The target is a putative toxin-antitoxin system toxin component of the PIN family, from Clostridiaceae.

Target sequence: MEVIVDTNILIDAIFDQLNCEDCWEILHLIRKKDITPIMSKGLLKEYIFIPSKVVINALIKTLNQKGFIDSVVEELMATLYDCYSDVCEMIINNSKIVNVSSRGKFCIEDPEDNKIINLAIDSDCPIIITKNDRHFECVYHKQIKTCTGKQIEIYNPNNFINMMRR

Starting minibinder: MLKKIPEEEKKKIKEGVKSGKFTIDDIEAMADKALDEFFKNGQNEESKKKFWEKFRVLLEILILIVEVILEKAKK

Structure prediction before any mutation:
Amino acid sequence: MEVIVDTNILIDAIFDQLNCEDCWEILHLIRKKDITPIMSKGLLKEYIFIPSKVVINALIKTLNQKGFIDSVVEELMATLYDCYSDVCEMIINNSKIVNVSSRGKFCIEDPEDNKIINLAIDSDCPIIITKNDRHFECVYHKQIKTCTGKQIEIYNPNNFINMMRR
Amino acid sequence: MLKKIPEEEKKKIKEGVKSGKFTIDDIEAMADKALDEFFKNGQNEESKKKFWEKFRVLLEILILIVEVILEKAKK
Repeated sequence: MEVIVDTNILIDAIFDQLNCEDCWEILHLIRKKDITPIMSKGLLKEYIFIPSKVVINALIKTLNQKGFIDSVVEELMATLYDCYSDVCEMIINNSKIVNVSSRGKFCIEDPEDNKIINLAIDSDCPIIITKNDRHFECVYHKQIKTCTGKQIEIYNPNNFINMMRR
Repeated sequence: MLKKIPEEEKKKIKEGVKSGKFTIDDIEAMADKALDEFFKNGQNEESKKKFWEKFRVLLEILILIVEVILEKAKK
């Protein structure tokens, strides 16, 4: 089964201290080759820059809450050194790459969401897994389909895992 | 697993980041080049192995840049 996995799945599986078990299960399904992640240049480029994204997000949160920078930093760096590289290697090895030429601007609030929708269109992959499933409601409202006319389906992690287990 | 970069090389990278000689834009340019090559060569095991080696180096350098940013933010 081919799927498009938003970067927030990877971030929440690896860096979320409250532990997204369903996000980890999605990574486990990729490792077992039960699902095949579809990757564009833009999506793979985001994987390179996730370390800077998670650190910047952590700094913003600690500035807003006034503290705990040292403990957050230590945990982020331990995770970056111990886990993130191995997960990236697994995903690269098990992925299918697709060149994307579509440049639709369907979602105004987050340009990164448009990269995922354009990948679904050009790869003919109708399955998007994301923690921000509400951000992708424009897919349904605008009736955006894949290049062969498949209905694009937006899953949050829990809904996807439940669908796989039925 | 990112422990293969010699400490002397790590110090040089960190010094380049602190002085502004080496930036995230340099990493982005290197990433774009590696991605263009990977997507041109297709998805076979050899191409994925070559890309992974470049990705790992870029990731190691970016993590060192992040360490510098965090050191500055401790103020």

Every structure and every effect on binding described here is predicted by computation, not measured.

What does E28S do to the starting binder? Predicted binding is about the same, so the parent sequence stays. Glu28, in the binder's second helix, forms a salt bridge with the target's Lys45 and rests against its Phe49. Serine keeps only a hydrogen bond to Lys45, which suggests that this particular charge pair is dispensable.

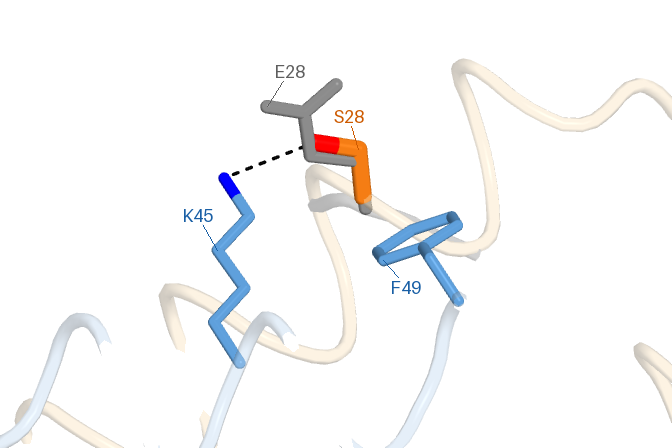
E28S beside the target's Lys45 and Phe49, with the old side chain gray, the new one orange and target residues blue. Each close-up shows one of several predicted models, with close polar atoms joined by dashes; the discussion ignores those that don't recur across predictions.

How does L2M/F51Y/E67L compare with the parent sequence? It is predicted to bind worse and is set aside. The binder shifts on the target. Position 2 leaves the target's Tyr81 and Ser85, position 51 leaves its Leu44 and Ile92, and position 67 loses a hydrogen bond to its Tyr81. Any of the three mutations could be responsible.

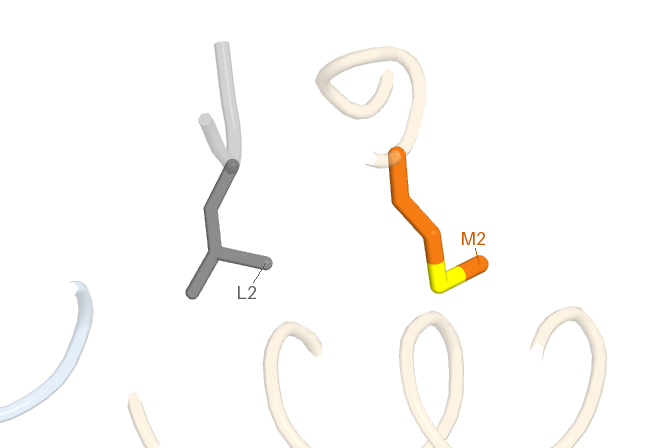
L2M, with the old binder overlaid on the new pose and no target residue near enough to draw.

What happens with L35Q/F38M/F39Y? This variant is predicted to bind far worse. In the parent sequence, these three second-helix residues cover a target patch that includes Lys41, Leu44, Ile97 and Val98. The variant has no reliable placement, so greater polarity against those nonpolar groups is only a possible cause.

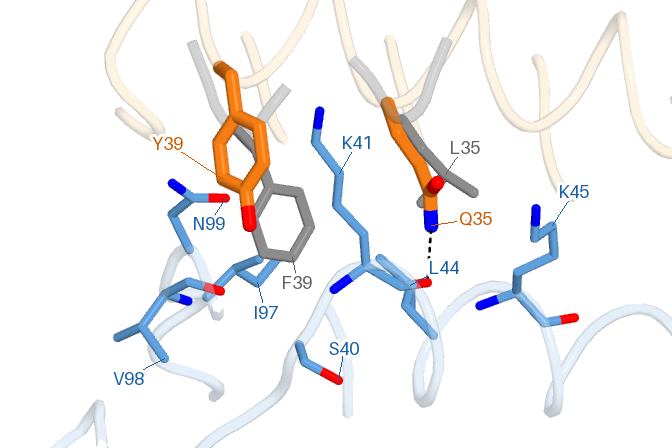
F39Y and L35Q near the target's Lys41, Leu44, Ile97 and Val98.

And F39V by itself? Again the prediction is much worse binding. The binder's Phe39 spans the target's Ser40, Lys41, Ile97 and Val98, whereas valine only grazes Ile97 and Asn99. A short, branched side chain apparently cannot cover the surface that the ring does.

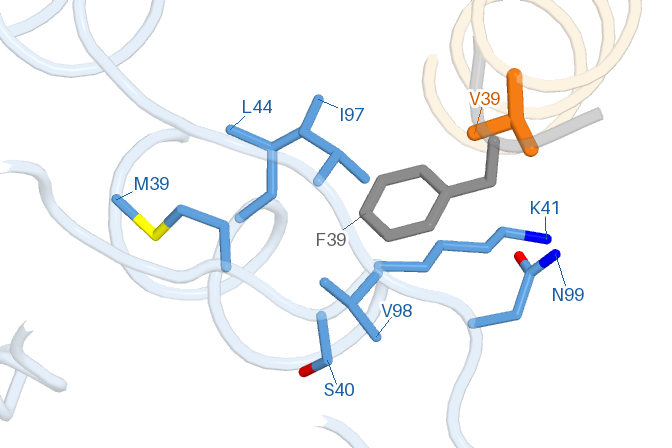
F39V facing the target's Ser40, Lys41, Ile97, Val98 and Asn99.

What is the effect of Q43M? Predicted binding becomes far worse. From a binder loop, Gln43 lies against the target's Lys96 and Ile97 and hydrogen-bonds to the Ile97 backbone. Methionine still touches Ile97 but has no amide to make that bond, a likely reason for the decline.

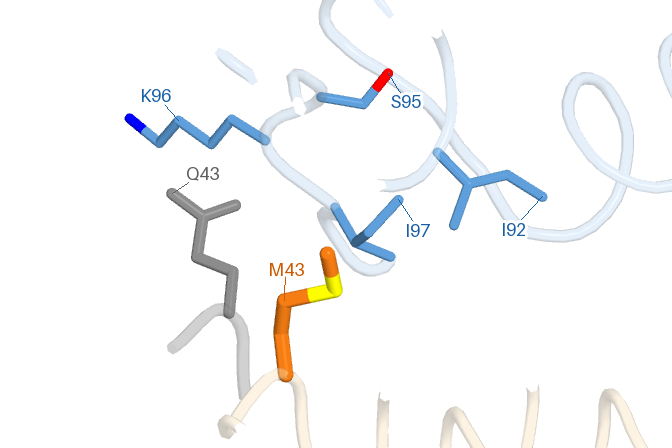
Q43M next to the target's Lys96 and Ile97.

How does L35Y fare? It is predicted to bind far worse. The binder's Leu35 nestles among the target's Lys41, Leu44 and Lys45. Tyrosine gives up Lys45, reaches Ser40 and hydrogen-bonds to the Val98 backbone, while the binder's Phe39 loses Ser40 and Lys41. The new bond may come at the expense of a neighbor's fit.

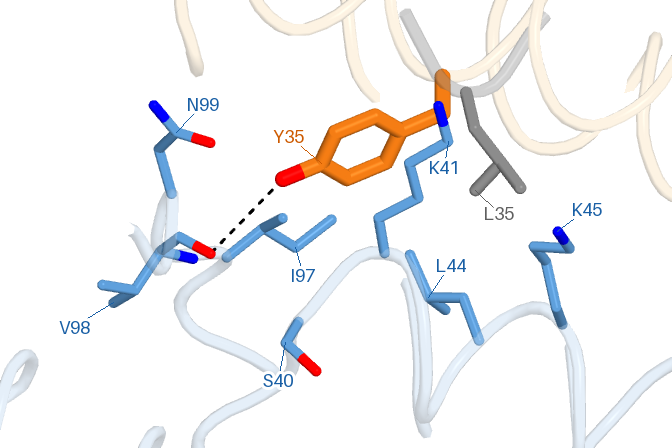
L35Y among the target's Ser40, Lys41, Leu44, Lys45 and Val98.

What about I24K/F55Y/E67V? Much worse binding is predicted, and no trustworthy complex emerges. In the parent sequence, Ile24 touches the target's Phe49, Glu67 bonds to its Tyr81, and Phe55, in the third helix, sits among its Tyr47, Ile48, Cys88 and Ile92. A charge or hydroxyl could be costly on nonpolar surfaces, but the mutations cannot be judged separately.

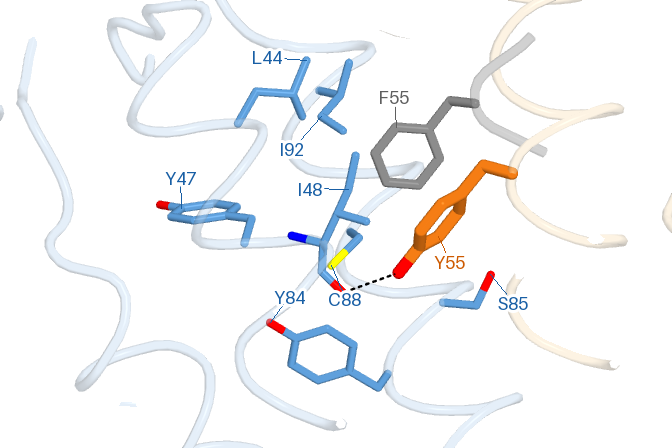
F55Y amid the target's Tyr47, Ile48, Cys88 and Ile92.

Where does L35F/F38D/E67N leave the design? It too is predicted to bind far worse, with its position on the target uncertain. The binder's Phe38 normally meets the target's Leu44 and Ile97, which offer an aspartate no charged partner. The larger residue at 35 and the shorter one at 67 may also contribute.

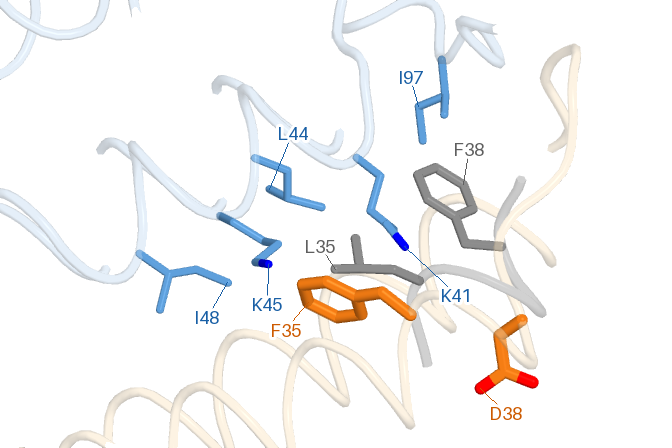
L35F and F38D near the target's Lys41, Leu44, Lys45 and Ile97.

What follows from W52F? The variant is predicted to bind better and becomes the parent sequence. Trp52, in the binder's third helix, contacts the target's Ser85, Cys88, Glu89 and Ile92, while phenylalanine retains only Ser85 and Glu89. The smaller ring may sit more easily against this helix, though the contacts alone do not explain the gain.

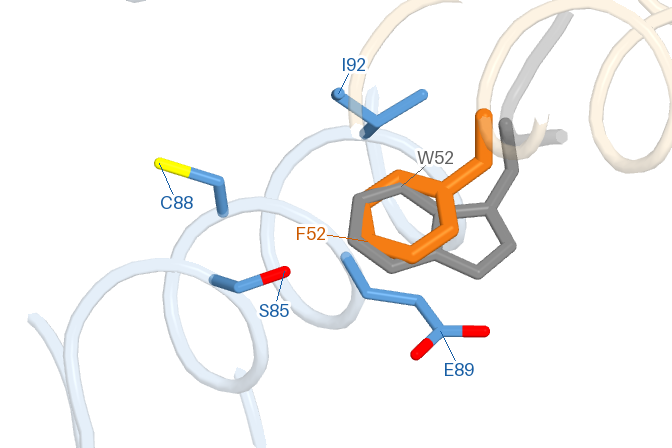
W52F alongside the target's Ser85, Cys88, Glu89 and Ile92.

With Phe52 carried forward, what does F51M do? It makes predicted binding far worse. The binder's Phe51 bridges the target's Leu44 and Ile92, but methionine only brushes them and Ile97. Both side chains are nonpolar, so the shape of the phenyl ring seems to matter as well as its greasiness.

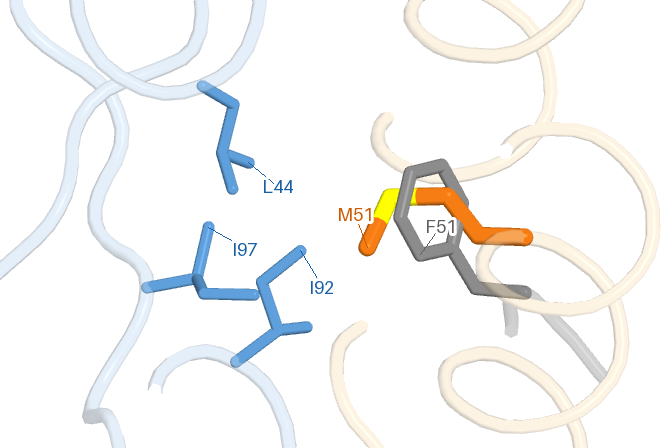
F51M by the target's Leu44, Ile92 and Ile97.

How does L2M/E28L/I69Y perform? It is predicted to bind much worse. Leu28 cannot form the salt bridge to the target's Lys45, and Tyr69 adds bulk where isoleucine only skims the target's Ile56 and Leu59. Serine was tolerated at 28, so the lost charge seems insufficient as an explanation, and no dependable complex is available to show the cause.

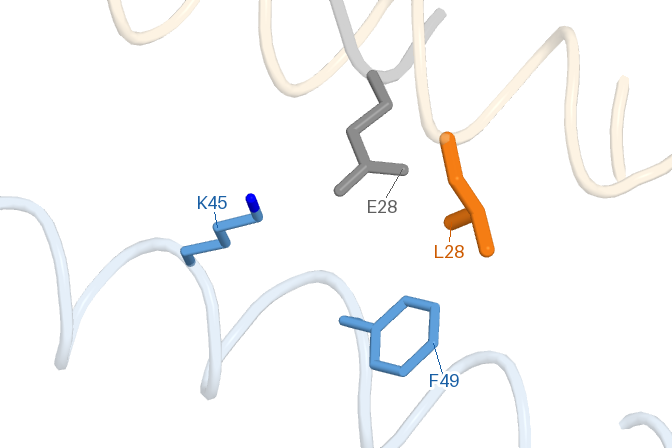
E28L beside the target's Lys45 and Phe49.

What comes of L35W/K48T/L62I? The prediction is worse binding, so the parent sequence stands. Trp35 spreads to the target's Met39, Ser40 and Ile97 but leaves Lys45, which also loses its salt bridge with the binder's Glu28. Thr48 lacks lysine's hydrogen bonds to the target's Asn93 and Ser95 backbone, while Ile62 still meets its Ile48 and Phe49. The broader packing may not repay the lost polar contacts.

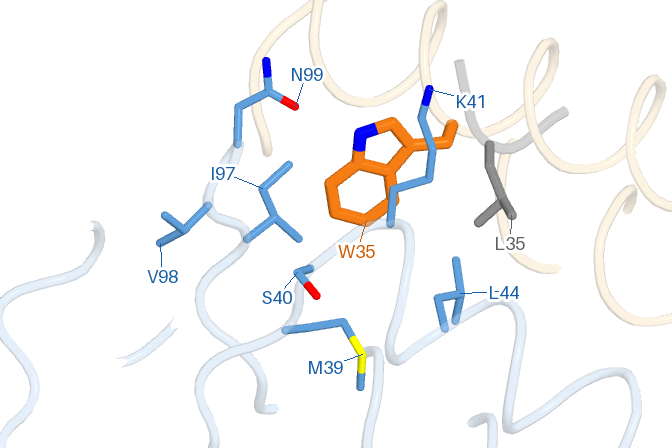
L35W near the target's Met39, Ser40, Lys41, Leu44 and Ile97.

What is expected of L35D/Q43L/I63L? This variant is predicted to bind far worse and has no convincing placement. It puts a charge where leucine met the target's Leu44, removes the amide that bonds to the target's Ile97, and reshapes the side chain facing its Leu80 and Tyr81. The first two positions already proved sensitive, making them plausible causes.

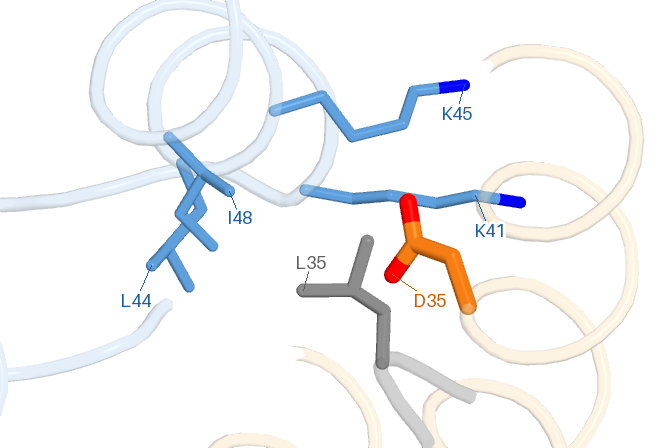
L35D facing the target's Lys41, Leu44, Lys45 and Ile48.

How does M1I/F38L/Q43N turn out? Predicted binding is essentially unchanged, and the mutations are not kept. Asn43 preserves the hydrogen bond to the target's Ile97 backbone, supporting the idea that the amide matters. Leu38 holds on to the target's Ile97 but not Leu44, so that contact appears expendable. Position 1 has little contact before or after.

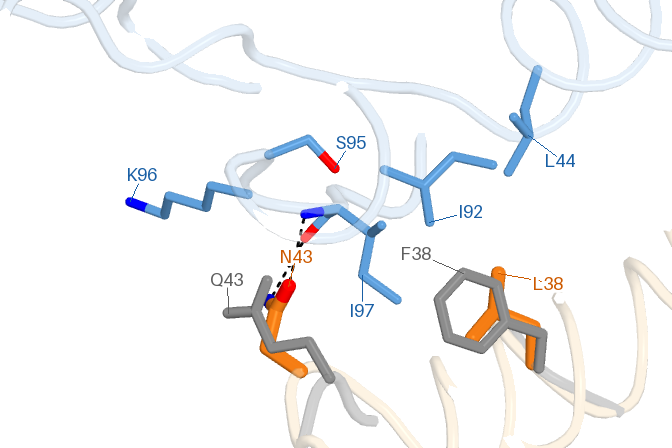
Q43N and F38L near the target's Leu44, Lys96 and Ile97.

What does K3M change? The variant is predicted to bind about as well as the parent sequence, which is retained. Neither lysine nor methionine makes lasting contact from the binder's N-terminal loop, so the added nonpolar surface presumably goes unused.

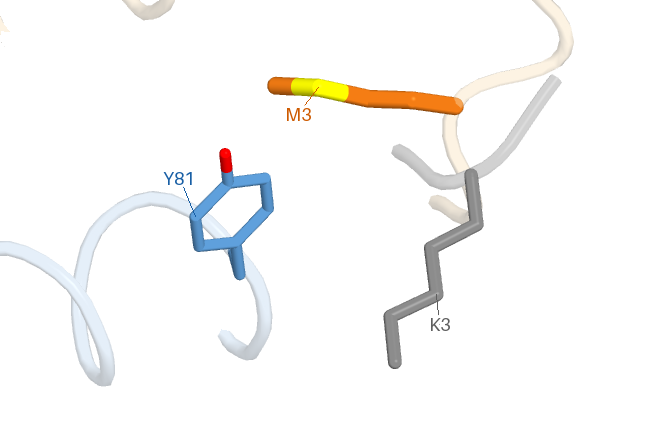
K3M with the target's Tyr81.

What is the result of R56A/I63F/E67L? It is predicted to bind better and replaces the parent sequence. All three mutations lie in the binder's third helix. Phe63 covers the target's Met77, Ala78 and Tyr81, where isoleucine met Leu80 and Tyr81. Ala56 gives up a salt bridge to the target's Glu89, and Leu67 loses Met77 and the Tyr81 hydrogen bond, just grazing Glu74. The ring's packing may outweigh those losses, but no variant isolates it.

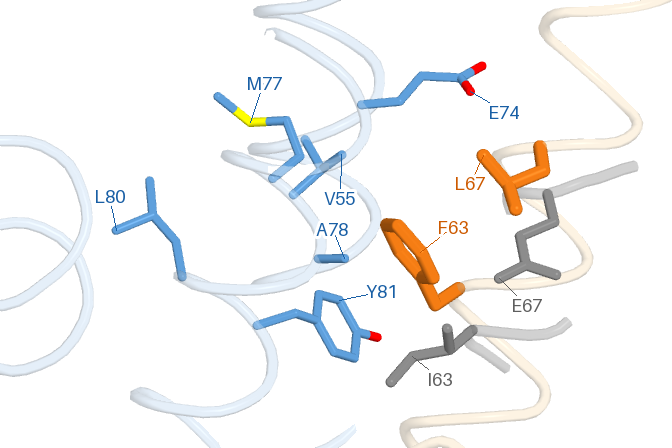
I63F and E67L near the target's Glu74, Met77, Ala78 and Tyr81.

The best design carries W52F/R56A/I63F/E67L and is predicted to bind far better than the starting binder, with a confidently modelled interface.

Final sequence: MLKKIPEEEKKKIKEGVKSGKFTIDDIEAMADKALDEFFKNGQNEESKKKFFEKFAVLLEILFLIVLVILEKAKK

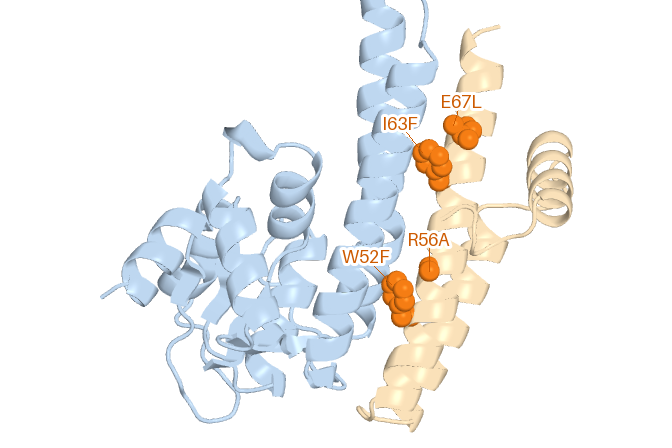
The whole final complex, with the target pale blue, the binder pale orange and side chains that differ from the start as orange spheres.

Against this target, the predictions favor a well-fitted nonpolar core: leucine at binder position 35 and phenylalanine at 39 and 51, covering the target's Lys41, Leu44, Ile92 and Ile97. Position 43 appears to need an amide for the target's Ile97 backbone. The binder's Phe55, Leu58 and Leu62 cover the target's Ile48, and its Lys48 bonds to the backbone at Asn93 and Ser95, though none was tested alone. Phenylalanine is preferred to tryptophan at 52, and a ring at 63 is favored in combination with Ala56 and Leu67.

There seems to be latitude for serine at 28, leucine at 38 and substitutions at 1 and 3. The predictions argue against shrinking 39, removing the ring at 51 or the amide at 43, and replacing Leu35, even with a residue that reaches more of the target.